Interviewer: The surface this nanobody covers is mostly helix, with adjoining loops, and mixes nonpolar side chains with charged ones. It belongs to a DUF7674 family protein from Micromonosporaceae.

The target sequence is MTTETEFVQAFVDRFPVLRPDYDDHVEDMGELLPHVIFGVGEGFTDRIVDAYLGDDDPLDWRSVLMFFEEHFDRGDRGIDEVLVTSFLDRLPWSNQPGYDLVDQLPEQLRTRFDLLRPTAGATRDS

The starting nanobody is DVQLQASGGGSVQAGGSLRLSCVASQNLTNRDLVGWYRQVPGSQRERVALIHNFFIHYAGSVEGRFTISRDNAKNSIYLQMNNLKPEDSAVYYCRAKRRESYWGQGTQVTVSS

Folding the sequences together gives this model.
Amino acid sequence: MTTETEFVQAFVDRFPVLRPDYDDHVEDMGELLPHVIFGVGEGFTDRIVDAYLGDDDPLDWRSVLMFFEEHFDRGDRGIDEVLVTSFLDRLPWSNQPGYDLVDQLPEQLRTRFDLLRPTAGATRDS
Amino acid sequence: DVQLQASGGGSVQAGGSLRLSCVASQNLTNRDLVGWYRQVPGSQRERVALIHNFFIHYAGSVEGRFTISRDNAKNSIYLQMNNLKPEDSAVYYCRAKRRESYWGQGTQVTVSS
Repeated sequence: MTTETEFVQAFVDRFPVLRPDYDDHVEDMGELLPHVIFGVGEGFTDRIVDAYLGDDDPLDWRSVLMFFEEHFDRGDRGIDEVLVTSFLDRLPWSNQPGYDLVDQLPEQLRTRFDLLRPTAGATRDS
Repeated sequence: DVQLQASGGGSVQAGGSLRLSCVASQNLTNRDLVGWYRQVPGSQRERVALIHNFFIHYAGSVEGRFTISRDNAKNSIYLQMNNLKPEDSAVYYCRAKRRESYWGQGTQVTVSS
């Protein structure tokens, strides 16, 4: 089992409201694919943005962001790649609903996000 | 709805090559999951290759021999199959997934000794 696979399992264990989506993904793919469960269709990234935009959502998006920050930039390339390419790089653009979630990113995640989008949002909204 | 049309199957001797093609009825983007699955009678479909964004996943039995690719401008997904073995014989199905999954009708690949 890879460390990014263990990360996703820990994430779903910490936020059990995601368990049905995790189970559907594994049934569909035959195994856990961390980049796919986050980034494809209405994956975890879209779910987190929806939680930010919604009221009374059972997914605590603030705690999710802190959970990601705790695991990010700890020397694990697999975990970092999932969070960069399938979460940060999949967040809304400045002209889309939910972009304000970027202002809620903890320090390490926000620093990396600003490197990904230095033109689109970094100069005006950061 | 996305409609998918798979083609390129056929019969080949072991060691040979085939190229599968799949054309989608709507524009595909790198955000969409695309891939190829295969099925022999009496078994479940098994994943052969997937591509999402720039991440590619292969089944271990085909890694190094098969190459998945996509051409979004042509709404097409390809599977180049080299060094084919009899155990590669199956019906091959292409797949595209957004919110829901869409499947091609399948194309038969038969590899003889």

How should I read the mutations?

Designer: Every structure and outcome here is computed, with nothing measured. Mutations are always in the nanobody, numbered sequentially along the chain rather than by an antibody scheme. Each step is compared with the working design, the best up to that point.

Interviewer: What happens with Phe54Lys and His57Ser, both in CDR2?

Designer: The pair ranks higher and becomes the working design. Phe54 has no steady contact, whereas lysine forms a salt bridge with target Glu81. Serine only grazes target Leu33, where histidine rested, and nanobody Lys97 loses its bridge to target Asp28. The new charge pair is a plausible reason, but neither mutation is tested alone.

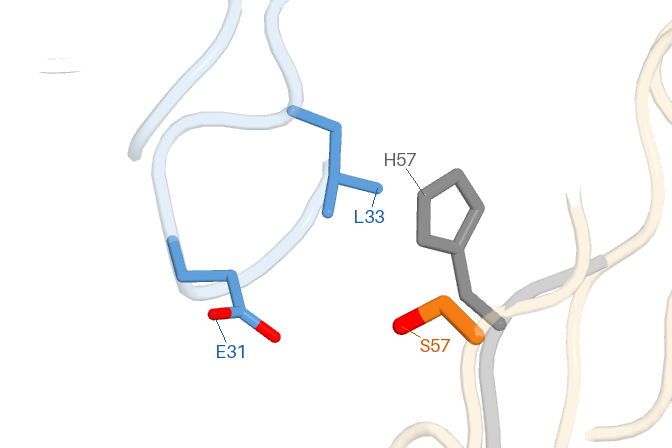
His57Ser beside target Glu31 and Leu33, with the old side chain gray, the new one orange and the target's residues blue. These views use one predicted model apiece and draw its polar contacts as dashes; the description keeps to bonds found in a majority of the models.

Interviewer: And Arg95Lys, in CDR3?

Designer: It ranks lower, so arginine stays. Both side chains form a salt bridge with target Asp28, so the contacts don't explain the difference. Arginine's broader charged group may offer better geometry.

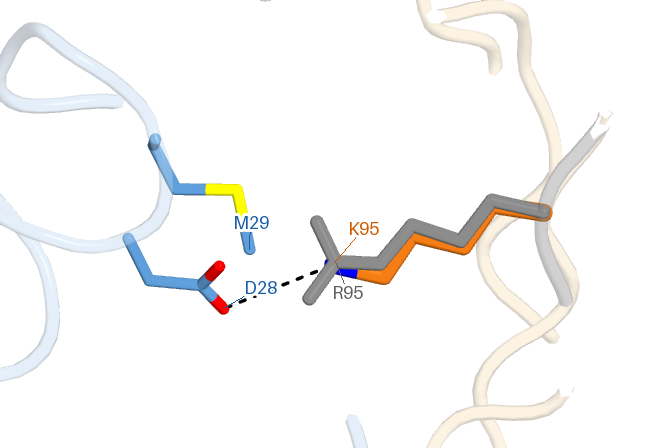
Arg95Lys near target Asp28 and Met29.

Interviewer: How does Phe55His fare in CDR2?

Designer: Far lower. Phenylalanine lies against target His35, Glu81 and Thr85. Histidine keeps the first two and hydrogen-bonds to both, but loses Thr85. Those bonds apparently cannot make up for a smaller ring that covers less of the site.

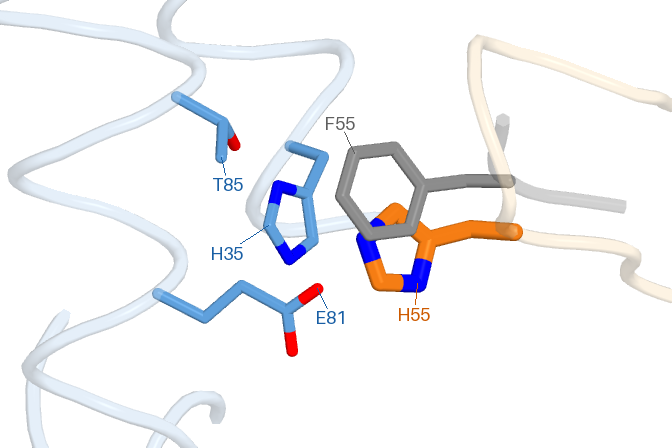
Phe55His with target His35, Glu81 and Thr85.

Interviewer: What about Leu33Lys in CDR1, Asn53Ile in CDR2 and Arg99Gln in CDR3, together?

Designer: That step ranks far lower, and the nanobody can't be placed reliably. In the working design, its Leu33 sits against target Met29, Val36 and Val40, its Asn53 brushes target Thr85, and its Arg99 pairs with target Glu42. Putting lysine's charge on that nonpolar patch is my main suspect, though the three effects can't be separated.

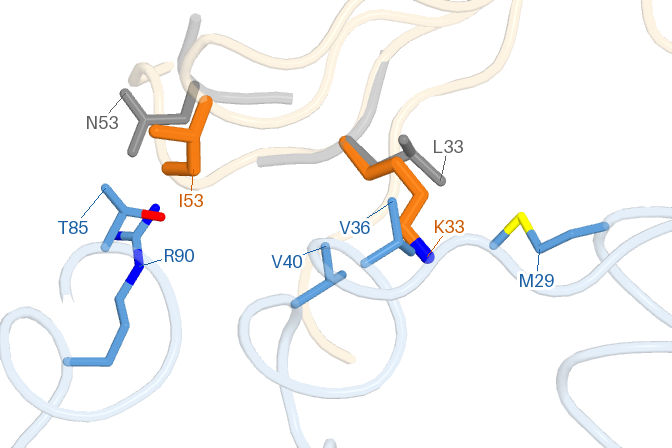
Leu33Lys and Asn53Ile overlaid on the earlier pose, with target Met29, Val36, Val40 and Thr85.

Interviewer: What does His52Tyr do in CDR2?

Designer: It ranks higher and is carried forward. Histidine touches target His35, Val36 and Val40. Tyrosine keeps all three, extends to Gly39 and hydrogen-bonds to that residue's backbone. Glycine has no side chain to shield its backbone, which probably suits a long ring with a polar tip.

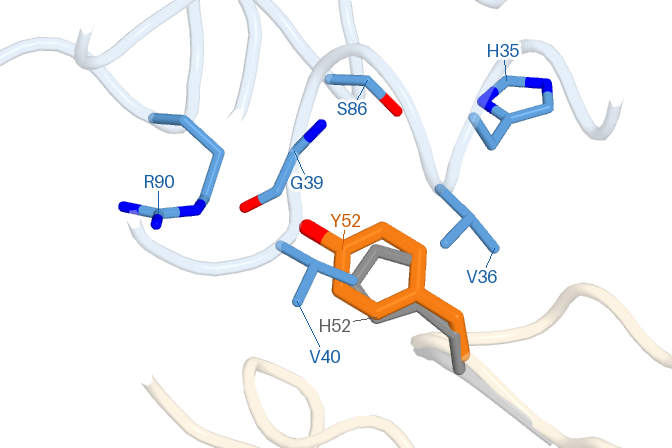
His52Tyr among target His35, Val36, Gly39 and Val40.

Interviewer: Suppose both histidines return, with Tyr52His and Ser57His?

Designer: The result ranks lower. His52 covers the same four target residues as tyrosine, but its hydrogen bond goes to the backbone of His35 instead of Gly39. Position 57 rests on target Leu33 either way. That points toward position 52, in line with the previous step.

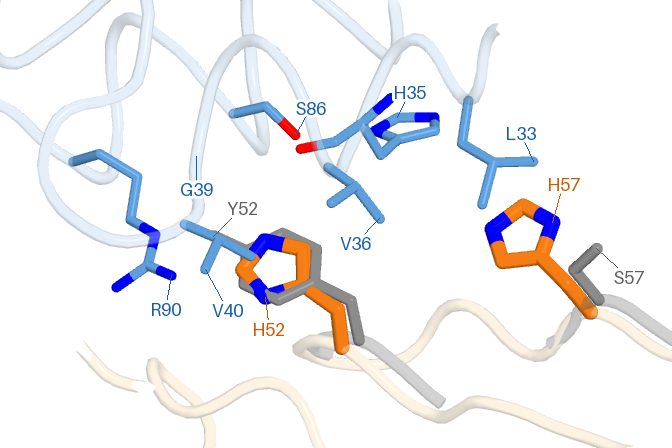
Tyr52His and Ser57His with target Leu33, His35, Val36, Gly39 and Val40.

Interviewer: And Phe55Tyr?

Designer: This one ranks higher and joins the working design. The ring still lies on target His35 and Glu81, while the added hydroxyl allows hydrogen bonds to Glu81 and Thr85. Tyrosine seems to satisfy these polar neighbours without giving up ring size, as histidine does.

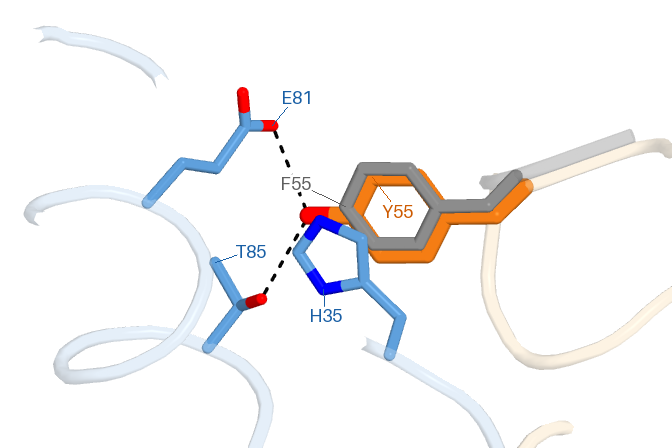
Phe55Tyr with target His35, Glu81 and Thr85.

Interviewer: What comes of Leu50Ile with Tyr52Lys, both in CDR2?

Designer: They rank far lower, with no dependable binding position predicted. Leu50 only skims target Met29 and Leu33. Tyr52 has much more to lose: its packing, its Gly39 bond and, in this model, a hydrogen bond to target Arg90. A lysine near that arginine and two valines is the likelier culprit, but it isn't isolated.

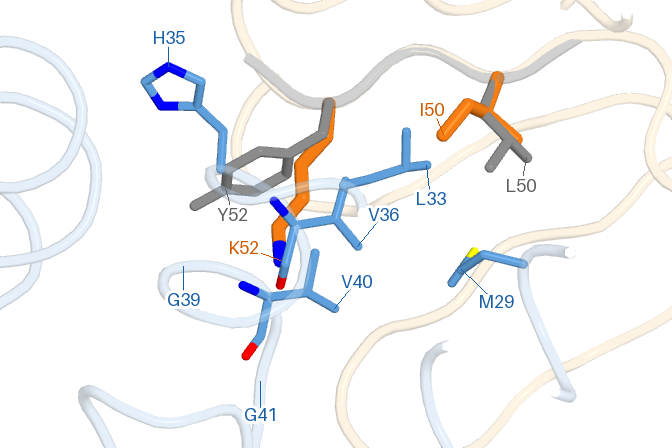
Tyr52Lys and Leu50Ile overlaid on the earlier pose, with target Met29, Leu33, Val36, Gly39 and Val40.

Interviewer: How about Leu50Phe, Tyr55Glu and Ser57Asp?

Designer: Together they rank far lower. The nanobody shifts, and none of the three new side chains holds a steady contact. Its Arg31 finds target Gly41 and Asp46, but its Lys54 loses target Glu81, and its Leu33 and Lys97 leave target Val40. The added acids may be repelled by target Glu81 and Glu31, and the bulkier phenylalanine could also contribute.

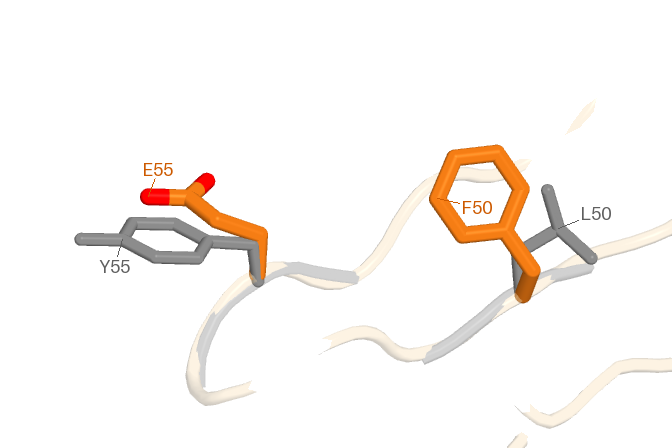
Tyr55Glu and Leu50Phe, with the old binder overlaid on the new pose and no target residue near enough to draw.

Interviewer: What if only a hydroxyl is removed, with Tyr52Phe?

Designer: The design ranks lower. The ring keeps its four packing partners, but the hydrogen bonds to target Gly39 and Arg90 disappear, as does nanobody Arg99's bridge to target Glu42. I infer that the hydroxyl adds something beyond the ring's fit.

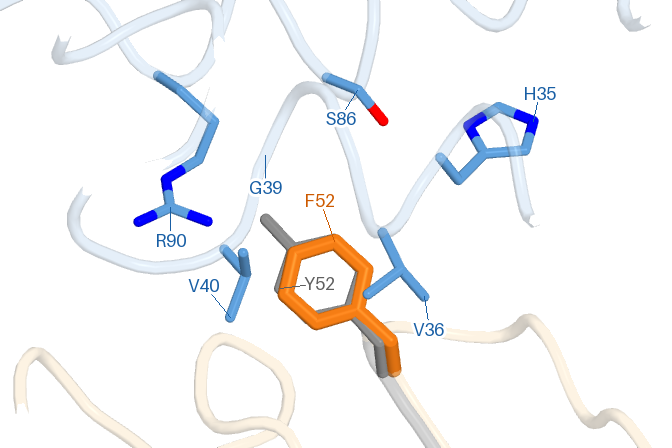
Tyr52Phe among target His35, Val36, Gly39, Val40 and Arg90.

Interviewer: And Arg31Ile, in CDR1, combined with Tyr52Phe?

Designer: That also ranks lower. Arg31 lies against target Arg90 despite their like charges, whereas isoleucine finds no lasting partner. Phe52 again lacks the hydrogen bonds. Nanobody Asp32 gains a salt bridge with target Arg90, evidently not enough to compensate.

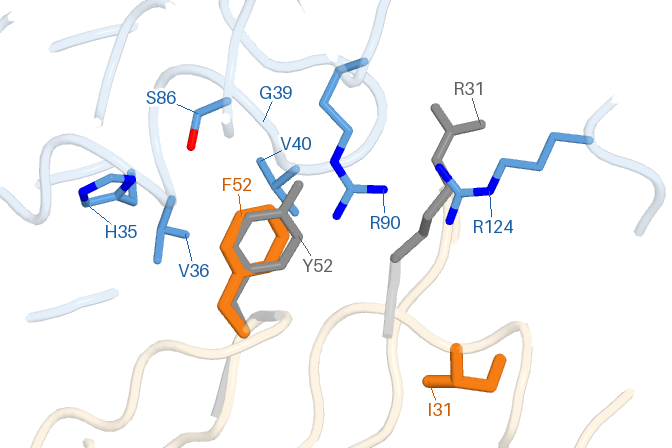
Tyr52Phe and Arg31Ile with target His35, Val36, Val40, Arg90 and Arg124.

Interviewer: Where does Tyr52Val with Tyr55Arg land?

Designer: Far below the working design. Valine touches only target Val40, leaving most of tyrosine's footprint uncovered. Arg55 contacts target His35 and forms a salt bridge with target Glu81, but loses Thr85, and nanobody Lys54 loses its own Glu81 bridge. One charge pair replaces another while two rings vanish, which probably explains the drop.

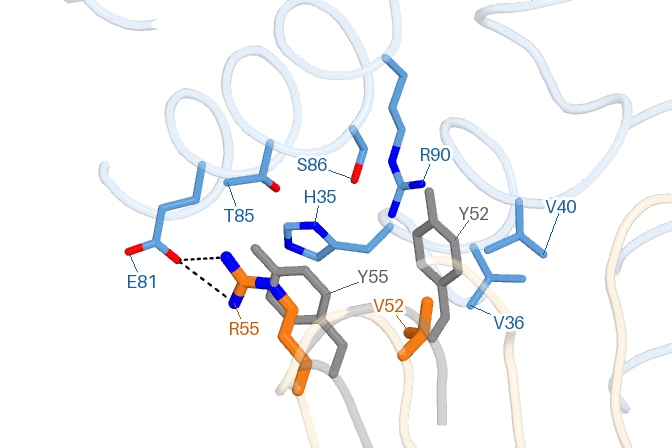
Tyr52Val and Tyr55Arg with target His35, Val36, Val40, Glu81 and Thr85.

Interviewer: What about Arg31Ile by itself?

Designer: Alone, it ranks far lower. The contact with target Arg90 goes, and nanobody Leu33 slips off target Val36. Arginines can stack their flat ends against each other, so nearby like charges need not be a flaw. The contacts don't settle why the penalty is milder alongside Tyr52Phe.

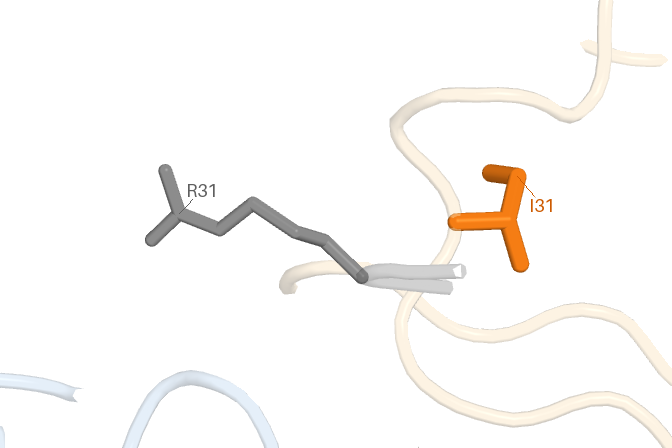
Arg31Ile, with the old binder overlaid on the new pose and no target residue near enough to draw.

Interviewer: How does Arg99Trp do in CDR3?

Designer: It ranks about level, and arginine stays in the working design. The salt bridge with target Glu42 gives way to tryptophan resting on target Gly41 and Glu42. Broader packing may offset the lost charge pair, or that pair may contribute little.

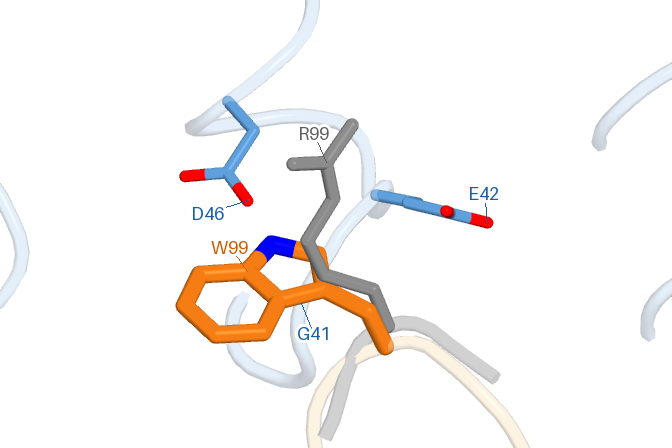
Arg99Trp near target Gly41, Glu42 and Asp46.

Interviewer: And Tyr55Asn with the CDR3 mutation Arg98Thr?

Designer: The combination ranks far lower. Asparagine touches target His35 but no longer Glu81 or Thr85, and nanobody Lys54 loses its salt bridge. Thr98 lacks the backbone-to-backbone hydrogen bond that Arg98 makes with target Gly41. Both loops lose contacts, so either mutation could be responsible.

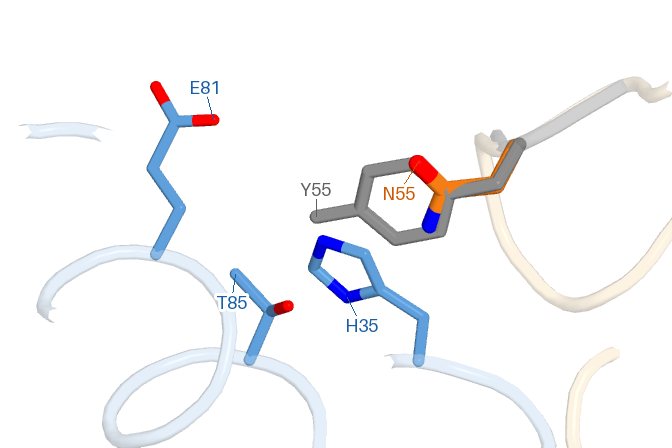
Tyr55Asn with target His35, Glu81 and Thr85.

Interviewer: What happens with Asn30Glu and Leu33Met in CDR1, plus Arg99Asn?

Designer: This step ranks higher, and all three enter the working design. Asn30 grazes target Arg90, while glutamate has no steady partner. Methionine stays on target Met29 and Val40 but leaves Val36, and Asn99 touches target Glu42 without a salt bridge.

The gains appear elsewhere. Nanobody Arg31 hydrogen-bonds to the backbone of target Asp89 and meets target Arg124, while the nanobody's framework Tyr37 bonds to target Asp28. The interface may settle into a better fit, but no single mutation can be credited.

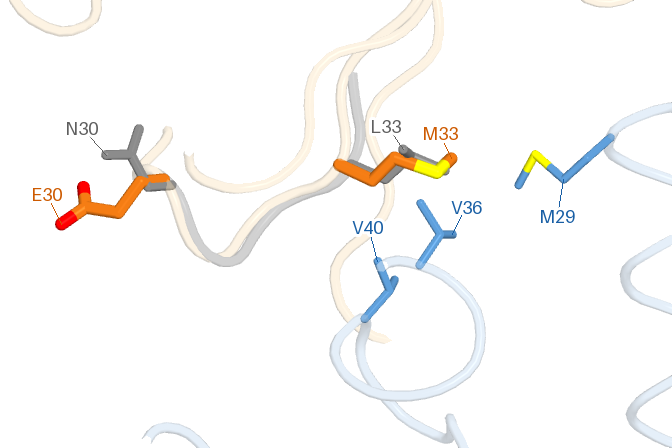
Leu33Met and Asn30Glu, shown with target Met29, Val36 and Val40.

Interviewer: What does Tyr55Thr give?

Designer: A design that ranks lower. Threonine has a hydroxyl too, but seems too short to deliver it to target Glu81 and Thr85, and it scarcely reaches target His35. Nanobody Lys54 again loses its bridge.

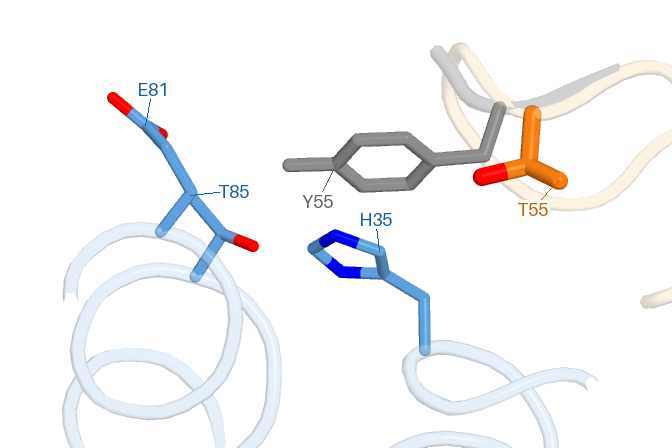
Tyr55Thr with target His35, Glu81 and Thr85.

Interviewer: And Tyr55Val?

Designer: Valine likewise ranks lower. It keeps only target His35. The bridge from nanobody Lys54 breaks, and nanobody Arg31 loses target Asp89 and Arg124. The tyrosine ring may therefore help hold other contacts in place.

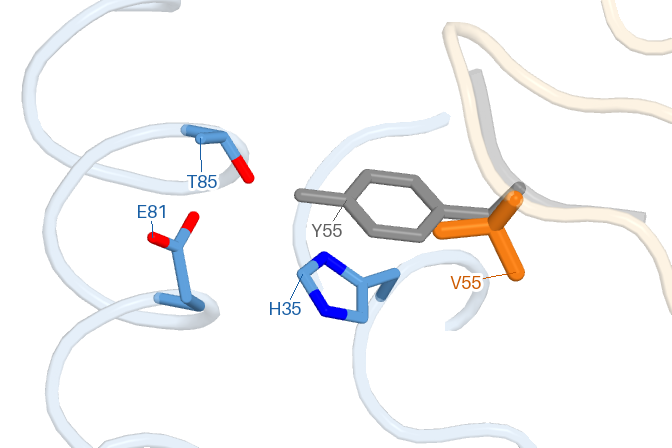
Tyr55Val with target His35, Glu81 and Thr85.

Interviewer: How does Tyr52Arg compare?

Designer: It ranks far lower. Arginine retains the hydrogen bond to target Gly39, but loses the packing on target His35, Val36 and Val40 and brings positive charge near target Arg90. Nanobody Arg31 also leaves target Arg90 and Arg124. The hydrogen bond apparently isn't enough without the ring.

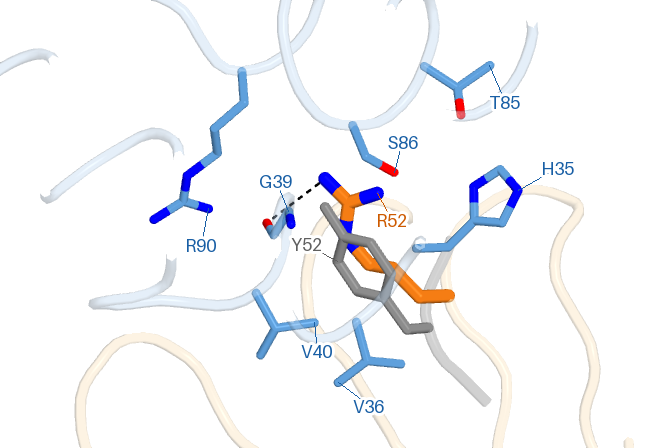
Tyr52Arg among target His35, Val36, Gly39, Val40 and Arg90.

Interviewer: Which design is best overall?

Designer: The one carrying Asn30Glu, Leu33Met, His52Tyr, Phe54Lys, Phe55Tyr, His57Ser and Arg99Asn. It ranks far higher than the start, and its interface is predicted with confidence.

Its sequence is DVQLQASGGGSVQAGGSLRLSCVASQNLTERDMVGWYRQVPGSQRERVALIYNKYISYAGSVEGRFTISRDNAKNSIYLQMNNLKPEDSAVYYCRAKRNESYWGQGTQVTVSS

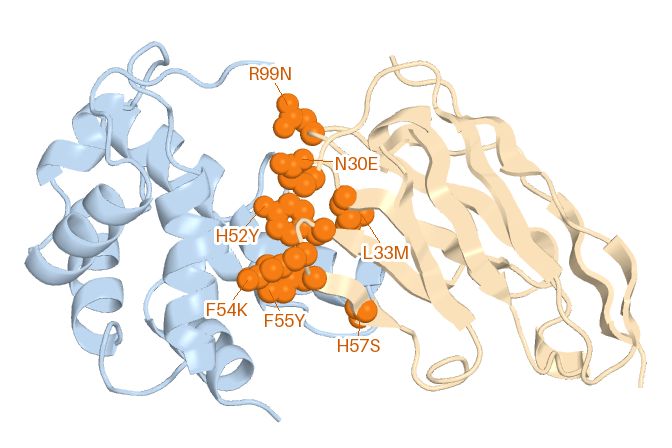
The whole final complex, with the target pale blue, the binder pale orange and side chains that differ from the start as orange spheres.

Interviewer: What does this target want from a binder?

Designer: The predictions favor two tyrosines in CDR2. Tyr52 covers target His35, Val36, Gly39 and Val40 and bonds to the Gly39 backbone. Tyr55 lies on target His35 and bonds to target Glu81 and Thr85. Each seems to need both ring and hydroxyl.

Around them, the predictions favor arginine at nanobody position 31 against target Arg90, and arginine over lysine at 95 facing target Asp28. The best design also places a nonpolar side chain at 33 over target Met29 and Val40, and lysine at 54 beside target Glu81, though neither is tested alone. Nanobody Arg47 pairs with target Glu31, and the backbone at 98 bonds to target Gly41. Position 99 looks tolerant.

The predictions argue against small or charged replacements for either tyrosine and, less certainly, against a charge at nanobody position 33. They also argue against removing nanobody Arg31 merely because it sits near another positive charge.